Nanobody design against an LprI-like protein from Chromatiaceae

The target was a Chromatiaceae protein containing a lysozyme inhibitor LprI-like N-terminal domain. The site was mostly helical and rich in acidic side chains, with some basic and hydrophobic ones among them. All structures were computed, and each change in binding reflects how a structure prediction model judged the variant's interface, not a measurement.

Target sequence, possibly one domain of the protein: MSEDTPPINCKSPKATTEVNYCAEKANEKADLELNALYKRLRDKLNQNDKDALAQTERKWVALRDEICDFETQPAENGTGWSGFNSDCLTRLTKNRLIDLKSALDFRQ

Starting binder, a 116-residue nanobody: QVQLVESGGGLVRTGGSLRLSCAASGSVLSRYQVKWYRQAPGLQREWIATILTKTLVTYASSVEGRFTGSRENEETVYLYLNNLEPEDTAVYYCEVYVRKEKRNYWGQGTQVTVSS

The predicted pose of the binder on its target:
């Protein structure tokens, strides 16, 4: 692994590949936040509620992915699609954090 | 056309560990959820784990705490099998549902055998 290329500046990406990369990194950050919050909530639950949470998240992720497929379909064959899809996933994932925080608040 | 290939199975003693791999070309594994199943002789295929998002994995209760799924990169995911027991003996499969094609893809499986 030799990385001689300069780091990508996500405040000023210079090409579609950099825009895509930056969107994907932002989505990765949102996903890590989702995972952390999911684990905090899960840790407060008995087994039946852990199963319910897992099922709910599986359904939500499936829906999120389908929503973003639909939203970005017009660009699906373009070089910028992964950036558009990542932006959509990030938006919906951040909205989901609000849901999980509410569920966690009920379990102070 | 998507092709999934499992590997990493083998013979291991009770209490041992294995790392299974699921490989595919392109971005299929990074784009879609990856599910792990197993099938013991004479039994129906059993779901054991779903790599649900980039970082979130859910498990069947029978393996939770012993098995860990992860994404390694765009072309490979892993399932770490720890504290193996003879009842874990099975052929292990990865599966992806490709929504754009409305099709499930399965690998050919990798055999795990746990001896007493």
């Amino acid at each position: 692994m030799s990385e001689d290329t300069p780091p990508i500046n996500c405040k000023s990406p210079k090409a579609t590949t950099e825009v895509n990369y930056c969107a994907e990194k932002a989505n990765e950050k949102a996903d890590l936040e989702l995972n952390a919050l999911y684990k905090r909530l899960r840790d407060k639950l008995n087994q039946n509620d852990k199963d319910a949470l897992a099922q709910t998240e599986r359904k939500w992720v499936a829906l999120r992915d389908e929503i973003c497929d639909f939203e970005t379909q017009p660009a699906e064959n373009g070089t910028g699609w992964s950036g558009f899809n990542s932006d959509c996933l990030t938006r919906l994932t951040k909205n989901r954090l609000i849901d999980l925080k509410s569920a966690l608040d009920f379990r102070q | 056309q998507v092709q999934l290939v499992e590997s990493g199975g083998g013979l291991v003693r009770t209490g041992g560990s294995l790392r299974l791999s699921c490989a595919a070309s392109g971005s299929v594994l990074s784009r879609y959820q990856v599910k792990w199943y197993r099938q013991a002789p004479g039994l129906q295929r059993e779901w054991i784990a779903t790599i649900l998002t980039k970082t979130l994995v859910t498990y069947a209760s029978s393996v939770e705490g012993r098995f860990t799924g992860s994404r390694e990169n765009e072309e490979t995911v892993y399932l770490y099998l720890n504290n193996l027991e003879p009842e874990d003996t099975a052929v292990y499969y990865c599966e992806v549902y490709v929504r754009k094609e409305k099709r499930n893809y399965w690998g050919q499986g990798t055999q795990v055998t746990v001896s007493s």

Numbering runs sequentially along each chain, not by an antibody scheme. At the start, the binder's CDR2 made most of the contacts: L52 lay against target E57, R58 and V61, L56 against target Y38, and T53, K54 and T55 formed hydrogen bonds around target D31. Binder R31, E64 and R99 added salt bridges.

1. The T58→I variant's predicted interaction gained strength over the starting design. In CDR2, threonine had hydrogen-bonded to target R58. Isoleucine instead packed against target Y38 and R58, and binder W47 also came to rest on that arginine. Nonpolar packing seemed worth more here than the hydrogen bond, and the mutation was carried forward.

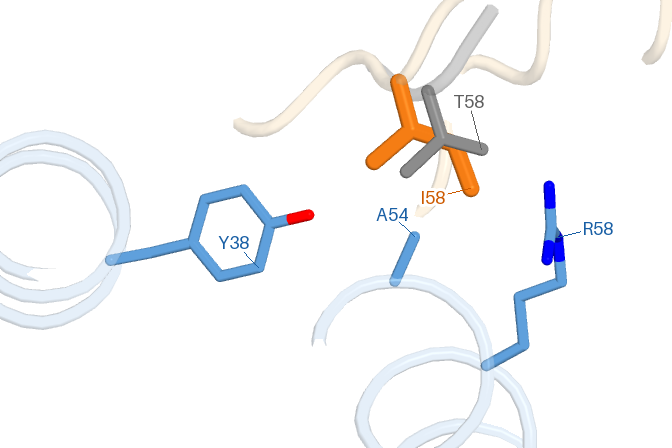
T58→I beside target Y38, A54 and R58, with the old side chain gray, the new one orange and target residues blue. Here and below, any dashes link polar atoms that lie close in one sampled model; only those that persist from model to model count as bonds in the text.

2. T53→K probably impaired binding severely and was dropped. This CDR2 threonine had hydrogen-bonded to target D31 and touched target V61. The variant could not be placed reliably, so its contacts were unknown. Despite the nearby acid, lysine may have been too long for the space.

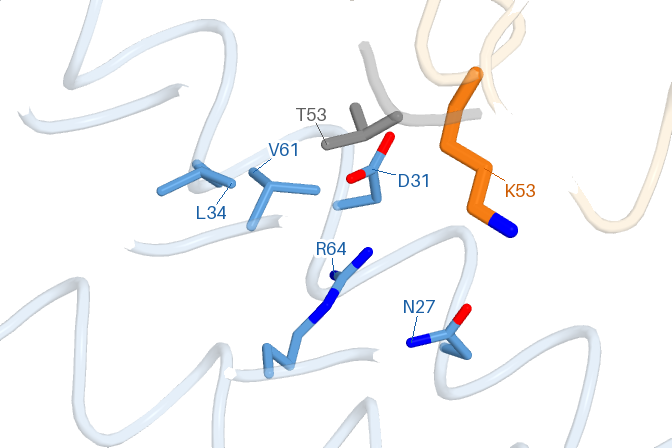
T53→K laid onto the earlier design's pose, near target D31, L34 and V61.

3. T55→S left predicted binding about the same and was not kept. Serine preserved CDR2's backbone and side-chain hydrogen bonds to target D31, but lost packing on target L32 and only leaned on target N35. Threonine's methyl group appeared dispensable.

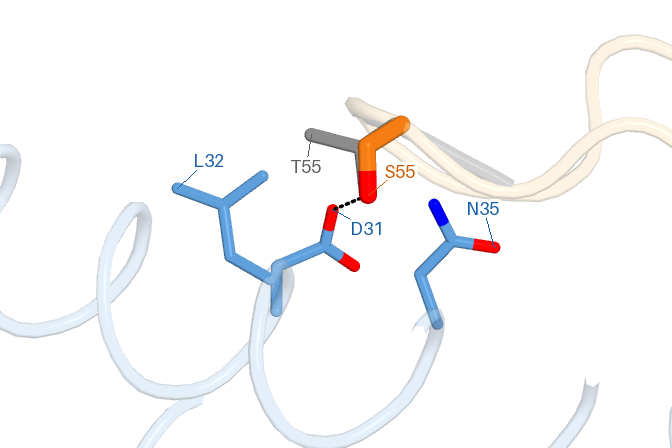
T55→S with target D31, L32 and N35.

4. The modeled complex suggested that R103→K did not appreciably change binding versus the best design so far, and R103 stayed. Neither side chain made a lasting contact from this CDR3 position. Elsewhere, binder K54 gained packing on target E28, while binder E74 approached the like-charged target E24.

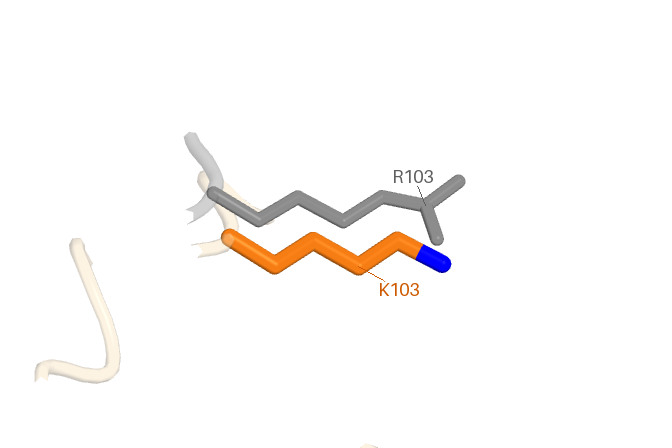
R103→K, with no target residue close enough to draw.

5. The predicted effect of Y32→N on binding was favorable, and it joined T58→I in the best design so far. Neither residue at this CDR1 position touched the target consistently, and neighboring binder R31 lost its salt bridge to target D69. The contacts did not explain the gain.

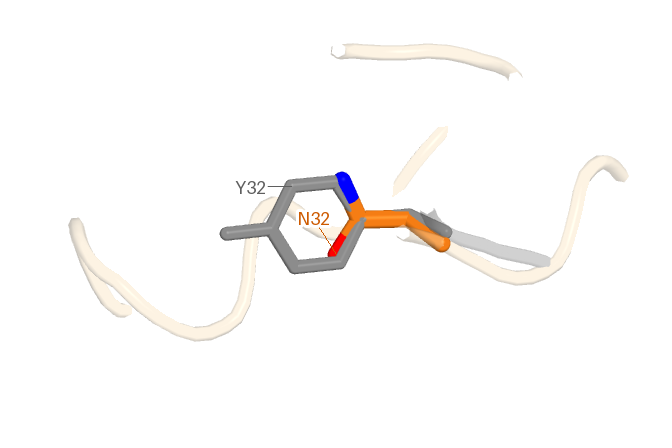
Y32→N, with no target residue near enough to show.

6. The K54→H variant looked like a worse binder in the model and was set aside. In CDR2, K54 had hydrogen-bonded to target N27 and the backbone of target E24, lain along target E28, and bonded through its own backbone to target D31. Histidine only grazed N27 and D31, probably lacking lysine's reach and steady positive charge on this acidic stretch.

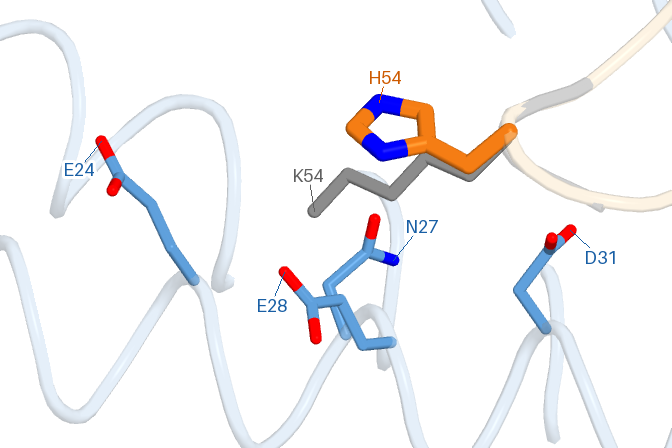
K54→H with target E24, N27, E28 and D31.

7. The L52→R variant's predicted interaction lost much strength against the best design so far, so L52 remained. Leucine had packed against target E57, R58 and V61. Arginine kept V61 and formed a salt bridge with target D65, but sat near the positive target R64. The binder shifted and its K54 lost hydrogen bonds, costs that apparently outweighed the new bridge.

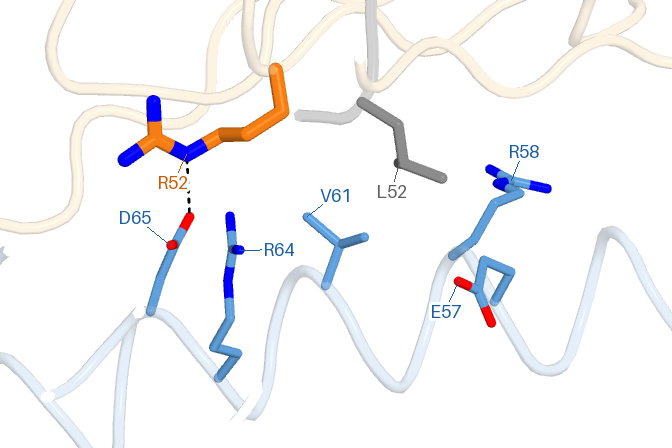
L52→R with target E57, R58, V61, R64 and D65.

8. T55→L probably impaired binding and was discarded. Leucine packed against target D31, L32 and N35 and kept a backbone bond to D31, but had no hydroxyl to offer D31 or N35. Binder L56 also lost contact with N35. Packing seemed a poor substitute for these hydrogen bonds.

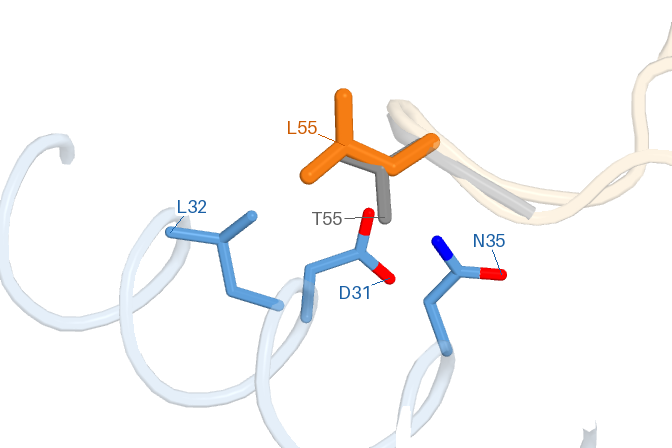
T55→L with target D31, L32 and N35.

9. K100→P made predicted binding weaker and was not kept. The CDR3 lysine had only brushed target E76, and proline made no lasting contact, while binder R31 regained its bridge to target D69. These contacts did not account for the loss; proline may have constrained the loop unfavorably.

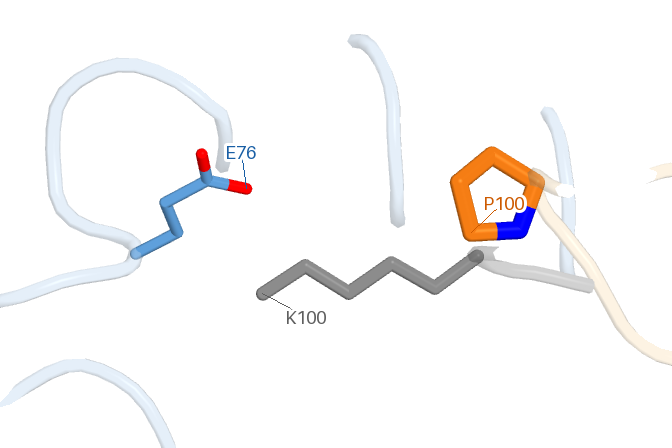
K100→P with target E76.

10. The modeled complex suggested that R31→L left binding essentially unchanged, and R31 stayed. Both side chains rested against target W81, so this CDR1 contact seemed to depend on hydrocarbon surface more than on charge.

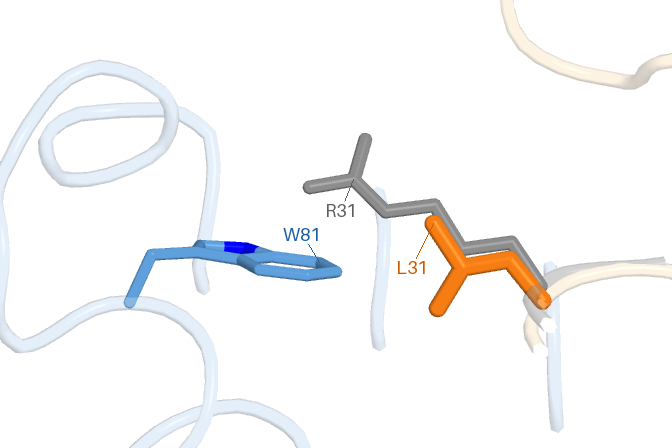
R31→L with target W81.

11. The computed effect of L52→I on binding was strongly detrimental, and it was rejected. Isoleucine held target V61 but lost target E57 and R58. The binder moved, breaking contacts that included its T53 with target V61 and its R31 with target W81. Since the two side chains are isomers, shape probably mattered beyond hydrophobicity.

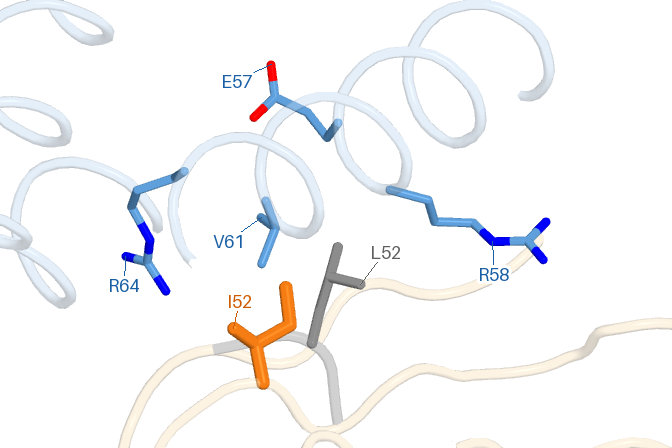
L52→I with target E57, R58, V61 and R64.

12. The T55→S variant, now made with N32 in the binder, looked neither better nor worse in the model than the best design so far, which kept T55. Serine lost threonine's packing but retained backbone bonds to target D31 and N35 and a side-chain bond to D31. Those polar contacts appeared sufficient.

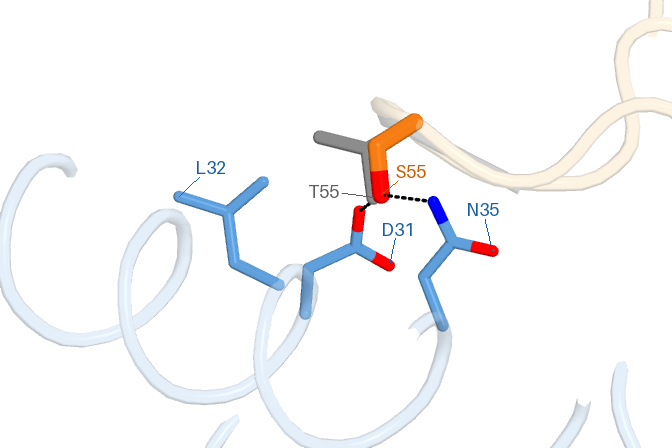
T55→S beside target D31, L32 and N35.

13. The T55→I variant's predicted interaction lost strength, and the mutation was dropped. Isoleucine lay against target D31, L32 and N35 without any of threonine's hydrogen bonds, and binder T53 also lost its bond to D31. Sharing threonine's branched shape apparently could not replace its polarity.

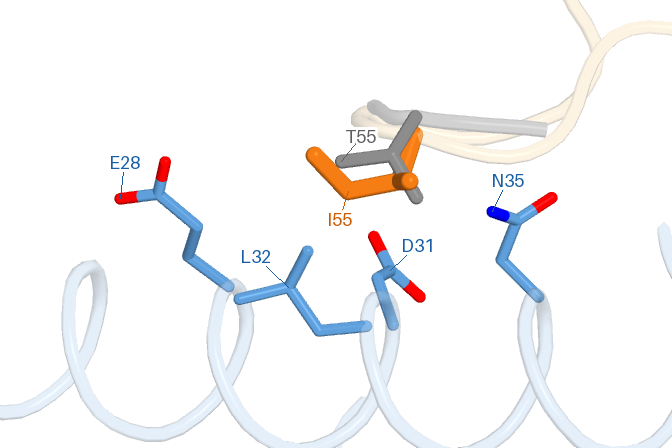
T55→I with target E28, D31, L32 and N35.

14. T55→G probably impaired binding greatly and was not adopted. Glycine kept no stable hold on target D31, L32 or N35, and the binder shifted, pulling its L52 off target E57 and R58. Removing the side chain may have both cost an anchor and loosened CDR2.

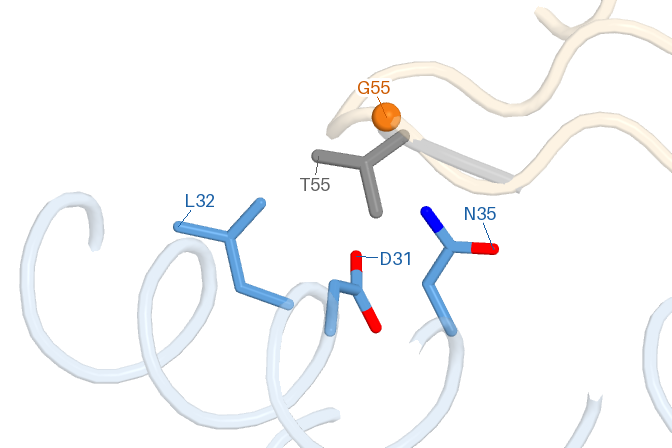
T55→G with target D31, L32 and N35.

15. I58→Y made predicted binding much weaker, so I58 remained. Tyrosine touched target A54 and R58 and hydrogen-bonded to the latter, but gave up isoleucine's packing on target Y38. The ring may have been too bulky to fit against Y38.

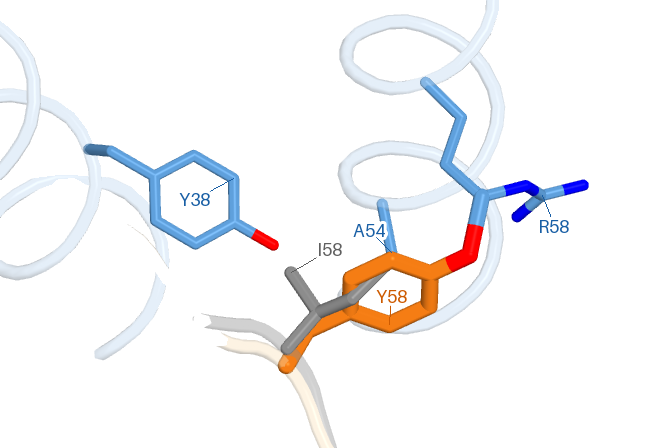
I58→Y with target Y38, A54 and R58.

16. The modeled complex suggested that L56→R greatly loosened binding, and it was discarded. Leucine had rested on target N35 and Y38. Arginine gained a hydrogen bond to N35 and a salt bridge to target E57 but left Y38, while binder R31, L52 and K54 each lost a contact. Accommodating the long, charged side chain seemed to disturb the wider interface.

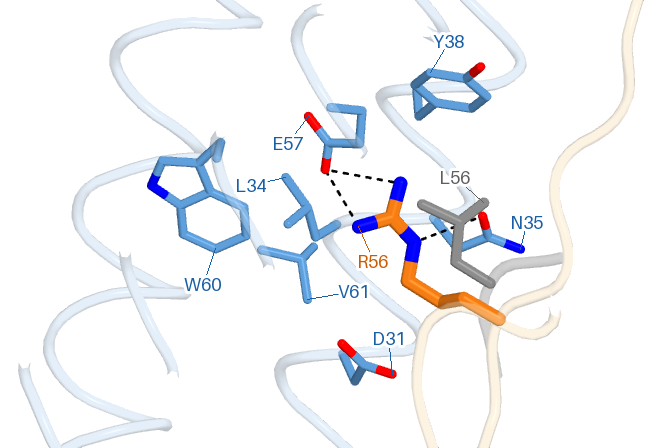
L56→R with target D31, L34, N35, Y38 and E57.

17. The predicted effect of L52→V on binding was strongly detrimental, and leucine was retained. Of leucine's partners, valine reached only target V61. The binder shifted, losing its R31 contact with target W81 and its K54 bond to target N27. Like isoleucine, valine branches next to the backbone, which may have kept it from spanning the patch.

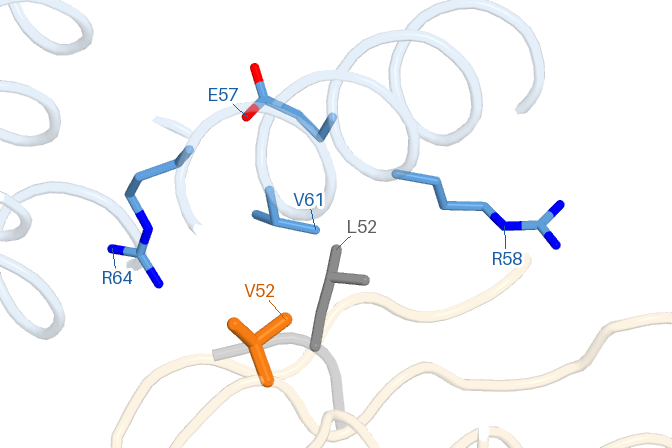
L52→V with target E57, R58, V61 and R64.

18. The T53→K variant, retried with N32 in the binder, looked like a far worse binder in the model and was dropped. Again no dependable arrangement emerged, consistent with lysine not fitting where threonine met target D31 and V61.

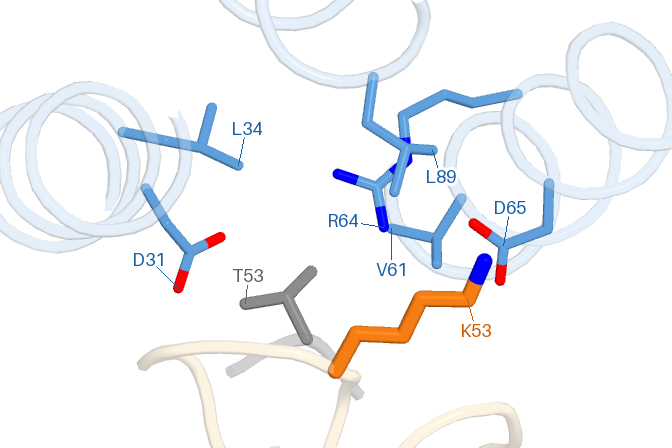
T53→K laid onto the earlier design's pose, near target D31, V61, R64 and D65.

19. The T55→H variant's predicted interaction roughly kept the strength of the best design so far, and T55 stayed. Histidine retained the backbone bond to target D31 and packed against target E28, L32 and N35, while binder L52 and L56 each lost a contact. It made no side-chain hydrogen bond, so a polar ring may simply have suited this surface better than leucine or isoleucine did.

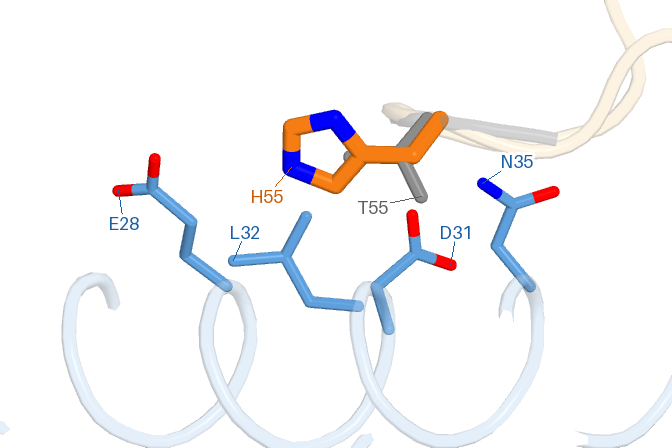
T55→H with target E28, D31, L32 and N35.

The best design overall carried T58→I and Y32→N. It was predicted to bind far better than the start, with moderate confidence in the modeled interface.

Final sequence: QVQLVESGGGLVRTGGSLRLSCAASGSVLSRNQVKWYRQAPGLQREWIATILTKTLVIYASSVEGRFTGSRENEETVYLYLNNLEPEDTAVYYCEVYVRKEKRNYWGQGTQVTVSS

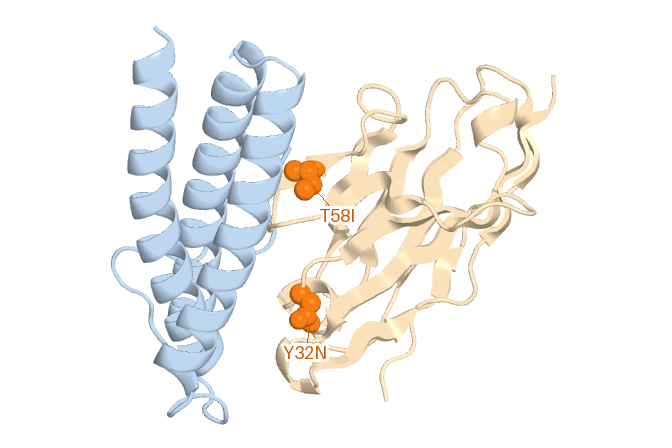
The final complex, with the target pale blue, the binder pale orange and the side chains from T58→I and Y32→N as orange spheres.

The predictions favored an interface carried by CDR2. Its nonpolar part did best with leucine at 52 against target E57, R58 and V61, leucine at 56 against target N35 and Y38, and isoleucine at 58 against target Y38 and R58. Its polar part, centered on target D31, favored a compact threonine at 53, a long lysine at 54 and a polar side chain at 55, where threonine, serine and histidine fared alike.

Outside CDR2, the predictions preferred asparagine to tyrosine at binder position 32, for unclear reasons, and accepted arginine or leucine at 31 against target W81. Salt bridges from framework E64 to target R42 and from CDR3 R99 to target D65 and D69 persisted but were never tested. The predictions argued against lysine at binder position 53, histidine at 54, glycine or aliphatic residues at 55, isoleucine or valine at 52, tyrosine at 58 and proline at 100. They also disfavored arginine at 52 or 56, even though each found a salt bridge on this acidic target.